The target is the Transcription regulator PadR N-terminal domain-containing protein, from bacteria.

Target sequence, possibly a single domain: MTLALRGPFEATLLATVAALGDGASGLDVRRVIAERTGRSYAVGGIYTGLQRLETKGFVVARTDEPRAIRGGRTRRLFSITAIGVRALDDFRHRATLSWSLPSSLTPDPA

Starting nanobody, numbered sequentially along the chain: EVQLVESGGGLVQPGGSLTLSCAASGFTFSRALMAWYRQAPGKKRELVAGIYSRGTTIYDDSVKGRFTISRDNAKNSVYLQMNSLRAEDTAVYYCARPDLGGPVGFGWVWGQGTLVTVSS

All structures and binding effects described here are predictions, and none has been measured.

## Variant 1

Q: What does I58A + L100D do to the starting nanobody?

A: Predicted binding is far weaker. In the start, binder L100 in CDR3 rests against target A15, A19 and R36, while binder I58 in CDR2 grazes target I80, T81, A82 and V85. The variant cannot be placed reliably, but a charged aspartate plausibly suits the nonpolar alanines poorly. The start remains the current lead.

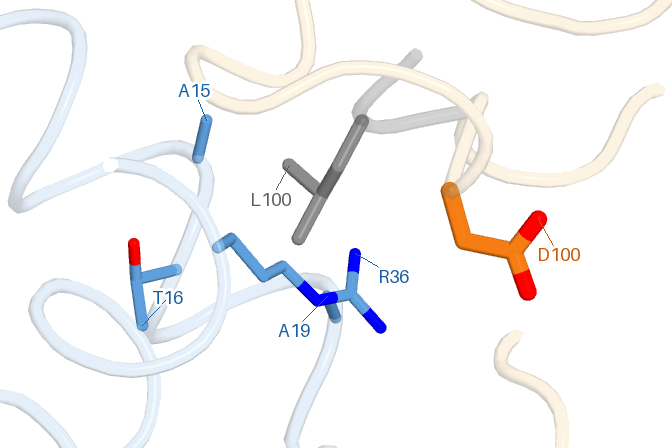
L100D is shown with target A15, T16, A19 and R36, with the old side chain gray, the new one orange and the target residues blue. Here and below, any dashes link polar atoms that lie close in one sampled model; some don't hold up in repeat predictions, and the text doesn't count them.

## Variant 2

Q: How does Y52V + W108K fare?

A: It comes out far behind in the prediction, with no dependable pose. Binder Y52 lies against target G21, D22 and I80 and hydrogen-bonds to the I80 backbone. Binder W108 covers target V85 and hydrogen-bonds to target D89. Losing either aromatic side chain could be responsible.

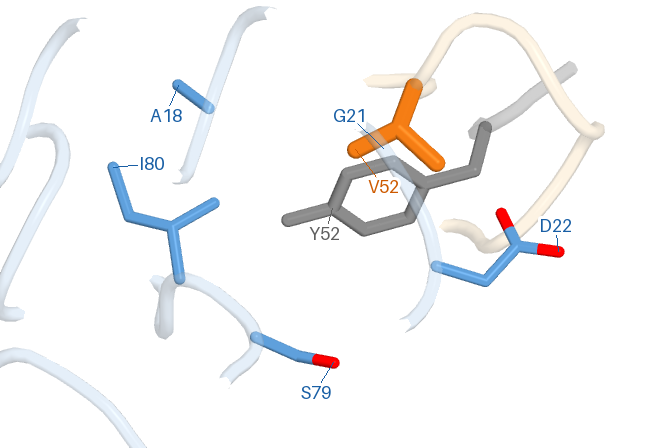
Y52V is shown with target G21, D22, S79 and I80.

## Variant 3

Q: What about Y52Q + W108Y at the same positions?

A: The pair is computed to be unfavorable. Both new side chains can form hydrogen bonds, but they may not reproduce the fit against target I80, V85 and D89. Without a trustworthy pose, that remains an inference.

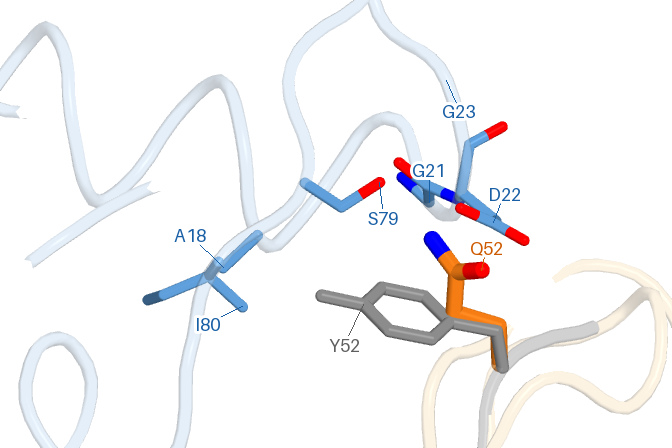
Y52Q, laid onto the earlier design's pose, appears beside target G21, D22 and I80.

## Variant 4

Q: What follows from L100N + F106L in CDR3?

A: The changes are predicted to diminish binding. In the current lead, binder F106 nestles against target A15, L88 and R92, sharing A15 with binder L100. The variant's placement is uncertain, though a polar asparagine and a smaller leucine would offer these helices less nonpolar surface.

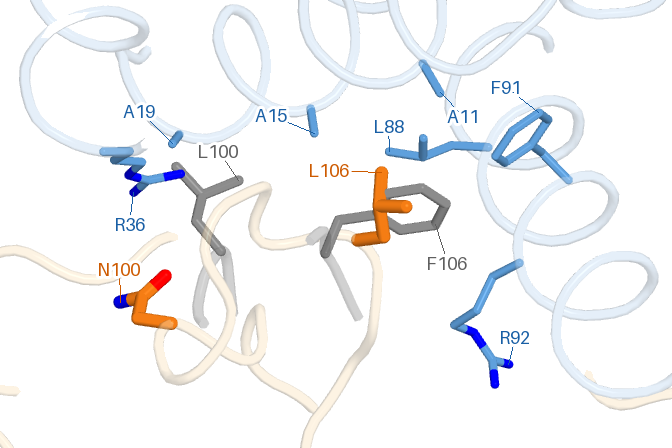
L100N + F106L is shown with target A15, A19, R36, L88 and R92.

## Variant 5

Q: How does I58V + W108D compare with the current lead?

A: It is predicted to destabilize the complex, and no reliable pose emerges. Valine shortens a side chain that made only light contact. The likelier cost is binder D108, which would put a negative charge near target D89, the tryptophan's former hydrogen-bond partner.

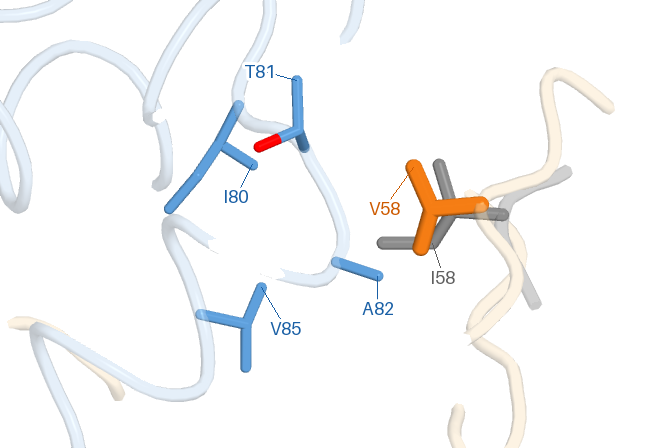
I58V is shown with target I80, T81, A82 and V85.

## Variant 6

Q: What is the effect of I58M + V104F?

A: Predicted binding is stronger. Binder M58 settles against target I80 and A82, which isoleucine only brushed. Binder V104 scarcely reached target R92, whereas F104 meets target P8, A11 and F91.

Elsewhere, binder F106 gains target A18 as binder L33 loses it, and binder L100 eases away from target A15 and R36. Longer nonpolar side chains seem to fill open space, although neither change can be credited alone. This variant becomes the current lead.

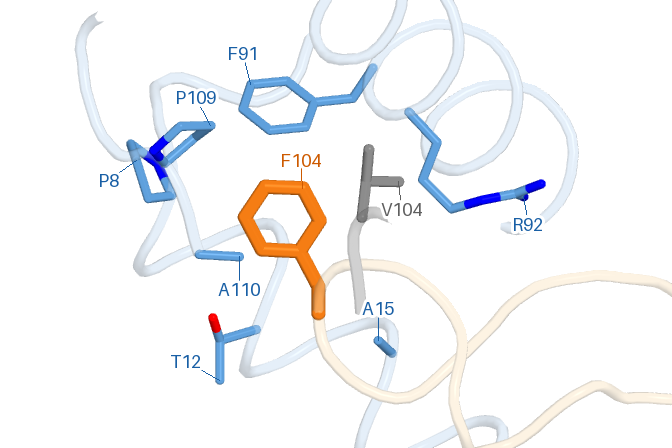
V104F, with the old binder laid onto the new pose, appears near target P8, T12, F91 and R92.

## Variant 7

Q: What happens with P103E + G107N?

A: It comes out behind in the prediction. Both positions only skim target R92 before and after, and binder E103 adds a faint touch on target W99 but no salt bridge. The contacts do not explain the result; proline and glycine may help shape the loop.

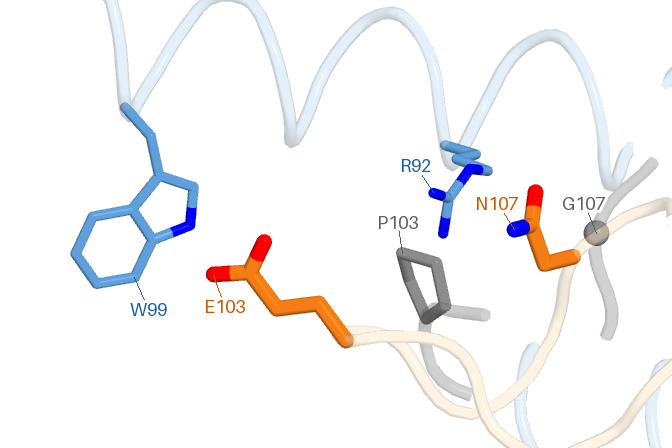
P103E + G107N is shown with target R92 and W99.

## Variant 8

Q: How does T56N + M58L in CDR2 turn out?

A: Predicted binding is weaker. Binder T56 hydrogen-bonds to target D22, but N56 finds no lasting partner. Binder L58 keeps target A82 and trades target I80 for T81. The missing hydrogen bond is a plausible cost, though the altered packing may contribute.

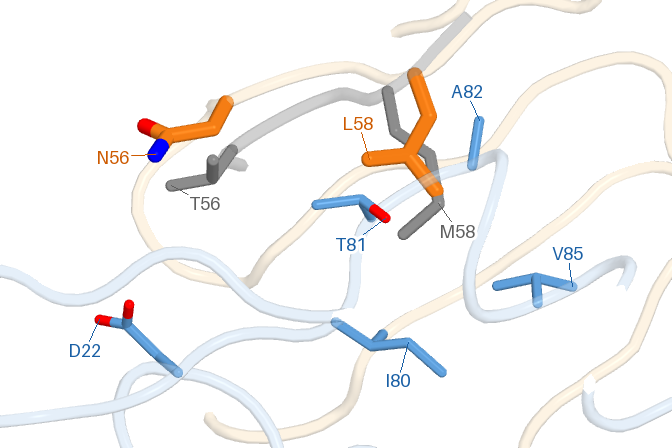
T56N + M58L is shown with target D22, I80, T81 and A82.

## Variant 9

Q: What does F104G + G105A do?

A: It is computed to be unfavorable. Glycine removes the ring that met target P8, A11 and F91, and binder A105 lacks the light touch its predecessor had on target A19 and R36. Binder L100 regains packing against target A15 and R36, apparently too little to compensate.

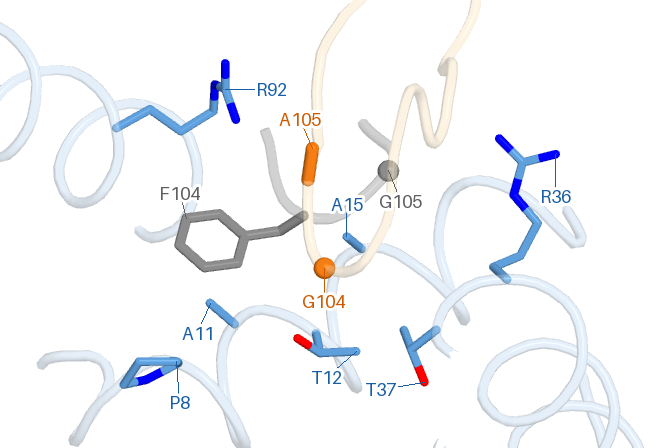
F104G + G105A is shown with target P8, A11, R36 and R92.

## Variant 10

Q: Where does Y52N + T56P stand against the current lead?

A: It falls far behind in the prediction. Binder N52 keeps the hydrogen bond to the target I80 backbone but gives up the ring's contacts with target G21, D22 and S79. Binder P56 loses the hydrogen bond to target D22. The pose shifts, and binder R31 bonds to that aspartate instead. Keeping the backbone bond at position 52 therefore seems insufficient.

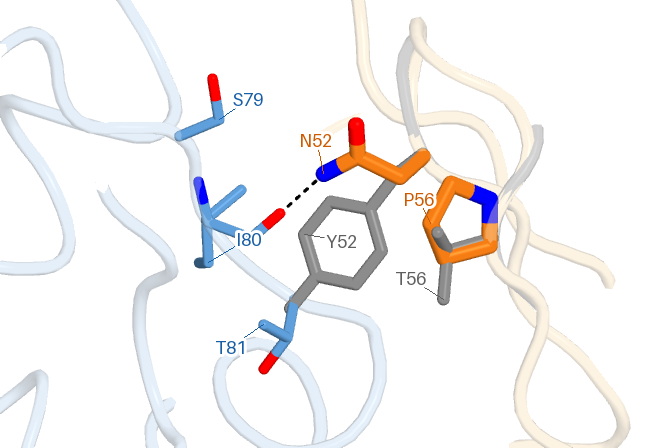
Y52N + T56P, with the old binder laid onto the new pose, appears beside target S79, I80 and T81.

## Variant 11

Q: And what of Y52N + M58V?

A: This pair is predicted to diminish binding sharply, and its placement is unresolved. It removes the ring beside target G21 and D22 and shortens the side chain that reached target I80 and A82. Binder T56 is intact this time, which adds to the suspicion that Y52N is costly.

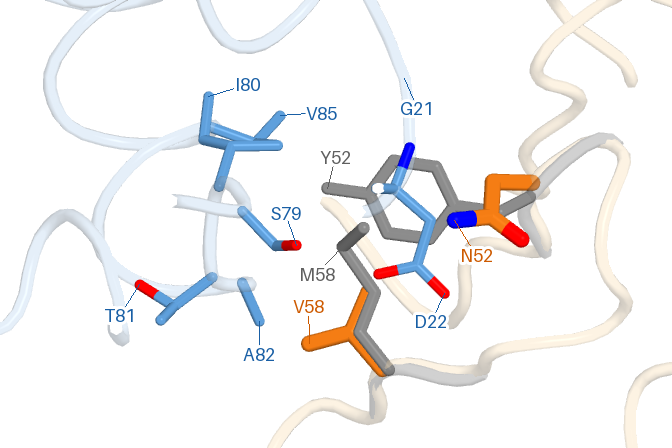
Y52N + M58V, laid onto the earlier design's pose, appears with target G21, D22, I80 and A82.

## Variant 12

Q: What comes of L100R + G101E?

A: The changes are predicted to destabilize the complex. Binder L100 sits against target A19, and its backbone hydrogen-bonds to target R36; arginine only grazes them. Binder E101 loses glycine's slight contact with target R36 and forms no salt bridge. A positive side chain probably fits poorly between an alanine and another arginine.

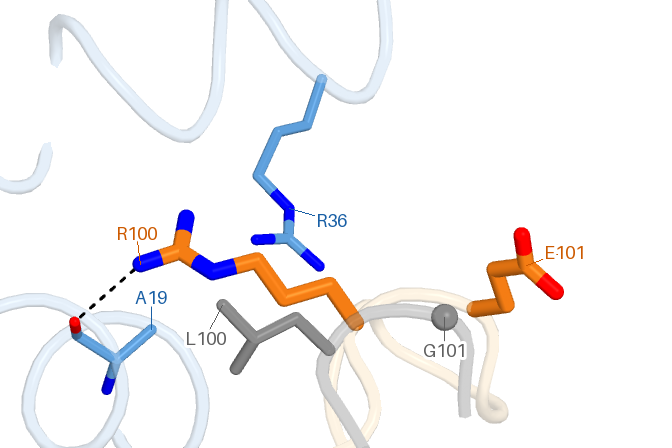
L100R + G101E is shown with target A19 and R36.

## Variant 13

Q: How does Y52F + P98F fare?

A: It is predicted to boost binding. Binder P98 had no consistent contact, but F98 lies across target A15, A18, A19 and L88, where small alanines leave room for a ring. Binder F52 gives up the hydrogen bond to the target I80 backbone yet stays against target G21, D22 and I80.

Binder M58 also gains target V85, and binder L100 regains target A15 and R36, while binder F106 loses target A18. The added nonpolar contact at position 98 is the likelier source of the gain, but no variant isolates it. Both changes carry forward into the current lead.

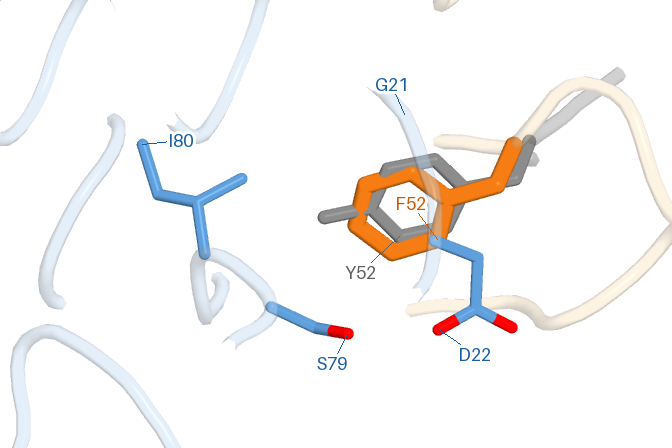
Y52F is shown with target G21, D22, S79 and I80.

## Variant 14

Q: What is the result of F52N + L100F?

A: Predicted binding is much weaker. Binder F100 keeps leucine's contacts and adds target T16 and V32, but binder N52 retains only target D22. Binder T56 loses its hydrogen bond to that residue, and binder R54 approaches the like-charged target R62. Disruption around CDR2 may outweigh the broader contact of F100, whose own effect is unknown.

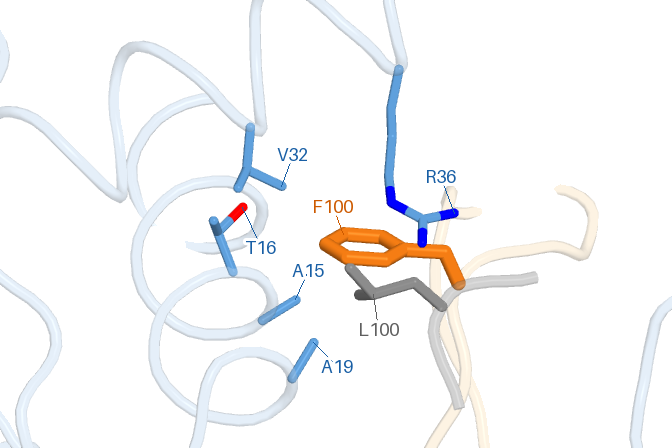
L100F is shown with target A15, T16, A19, V32 and R36.

## Variant 15

Q: How does M58I + G102A compare?

A: It comes out about level in the prediction, so the current lead is kept. Binder I58 holds target T81 and A82 but loses V85. Binder A102 brushes target R92, which gains a hydrogen bond to the backbone of binder P103. Either both changes are tolerated or their effects offset.

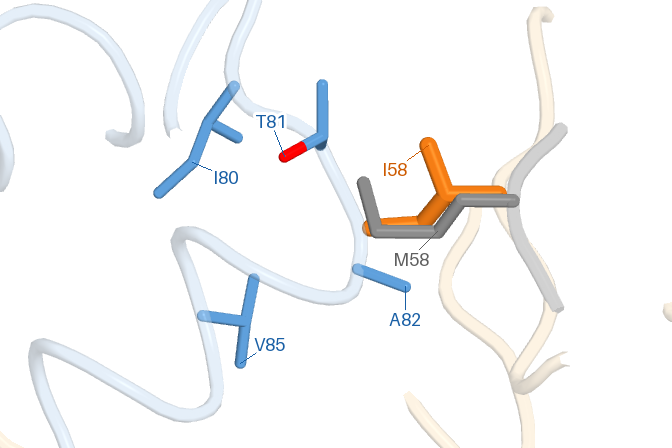
M58I is shown with target I80, T81, A82 and V85.

## Variant 16

Q: What happens with F52Y + T56P?

A: It is computed to be unfavorable. Binder Y52 keeps the ring's contacts, adds target S79 and restores the hydrogen bond to the target I80 backbone. Binder P56 still touches target D22 but has no hydroxyl to bond with it. That loss, or proline's rigidity, is the more plausible cause.

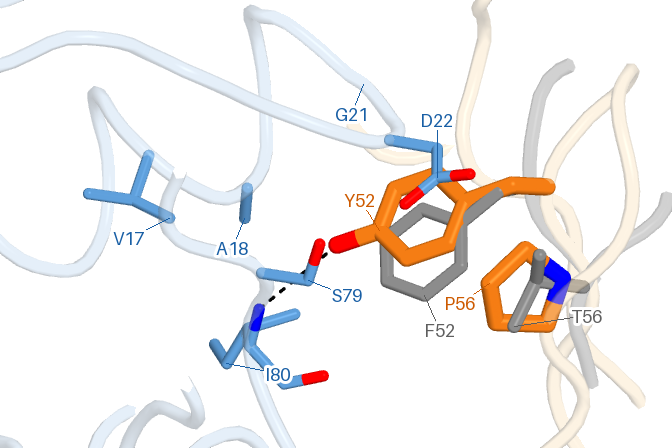
F52Y + T56P is shown with target G21, D22, S79 and I80.

## Variant 17

Q: What does F98M + F104E do to the complex?

A: It is predicted to destabilize the complex greatly. Binder M98 keeps target A18 and A19 but loses A15 and L88. In the current lead, binder F104 now lies along target R92, A95 and T96; glutamate makes no lasting contact, despite that nearby arginine. Both changes appear to sacrifice useful coverage.

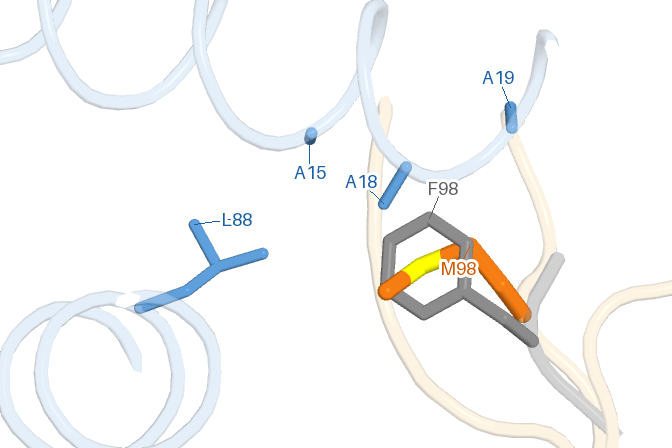
F98M is shown with target A15, A18, A19 and L88.

## Variant 18

Q: How about F98R + F104V?

A: It finishes far behind in the prediction. Binder R98 holds only target A18, binder V104 has no stable partner, and binder L100 slips off target A15 and R36. Arginine probably suits the alanine-rich patch poorly, and valine seems too short to replace the ring.

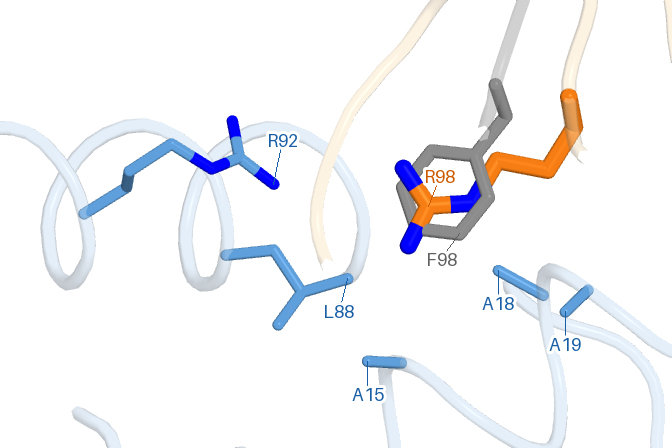
F98R is shown with target A15, A18, A19, L88 and R92.

## Variant 19

Q: What is the effect of F52D + F104H?

A: Predicted binding is weaker. Binder D52 loses contact with target G21, D22 and I80, perhaps through repulsion between the aspartates. Binder H104 keeps target R92 and A95 but not T96, and binder M58 loses target V85. Histidine seems a partial stand-in for phenylalanine, though the two changes cannot be separated.

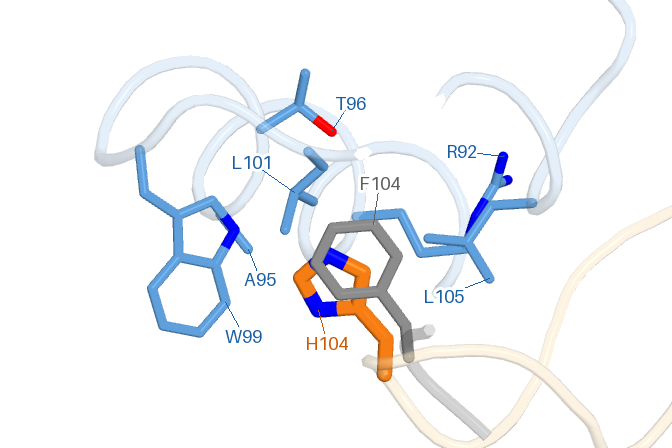
F104H is shown with target R92, A95, T96 and W99.

## The overall best design

The best design is variant 13, which carries Y52F + I58M + P98F + V104F relative to the start. Its predicted binding is far stronger than the starting nanobody's, and its interface is modelled with moderate confidence.

Final sequence: EVQLVESGGGLVQPGGSLTLSCAASGFTFSRALMAWYRQAPGKKRELVAGIFSRGTTMYDDSVKGRFTISRDNAKNSVYLQMNSLRAEDTAVYYCARFDLGGPFGFGWVWGQGTLVTVSS

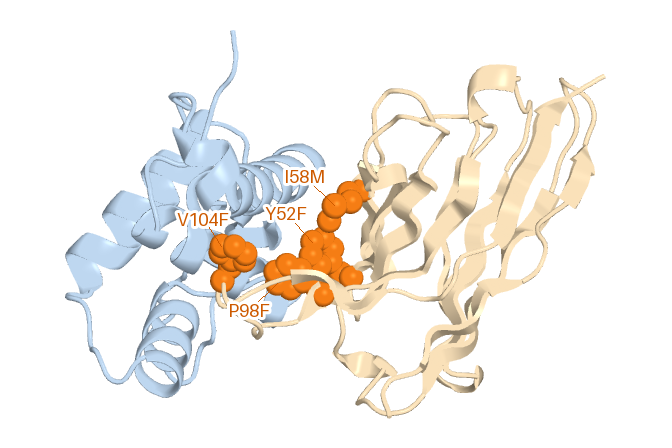
The whole final complex is shown with the target pale blue, the binder pale orange and the side chains that differ from the start as orange spheres.

## What this target wants from a binder

The predictions favor large nonpolar side chains in CDR3 against the target's helices. Binder F98 and L100 cover the patch around target A15 and A19, binder F106 spans target A15, L88 and R92, and binder F104 reaches target R92, A95 and T96. Binder W108 combines contact with target V85 and a hydrogen bond to target D89.

In CDR2, they favor an aromatic ring at position 52 against target G21, D22 and I80, with the tyrosine hydroxyl apparently dispensable. Threonine at 56 supplies a hydrogen bond to target D22, and methionine or perhaps isoleucine at 58 suits target T81 and A82.

The framework contacts, though never varied, complete the modelled interface. Binder K44 and D60 form salt bridges with target D90 and R86, respectively, binder Y37 hydrogen-bonds to target D89, and binder L47 rests on target A82 and V85.

Because every variant pairs two changes, these preferences are inferences. On that basis, the predictions favor avoiding small or polar replacements at binder position 52, proline or asparagine at 56, charges at 98, 100, 104 or 108, and smaller side chains in place of the CDR3 rings.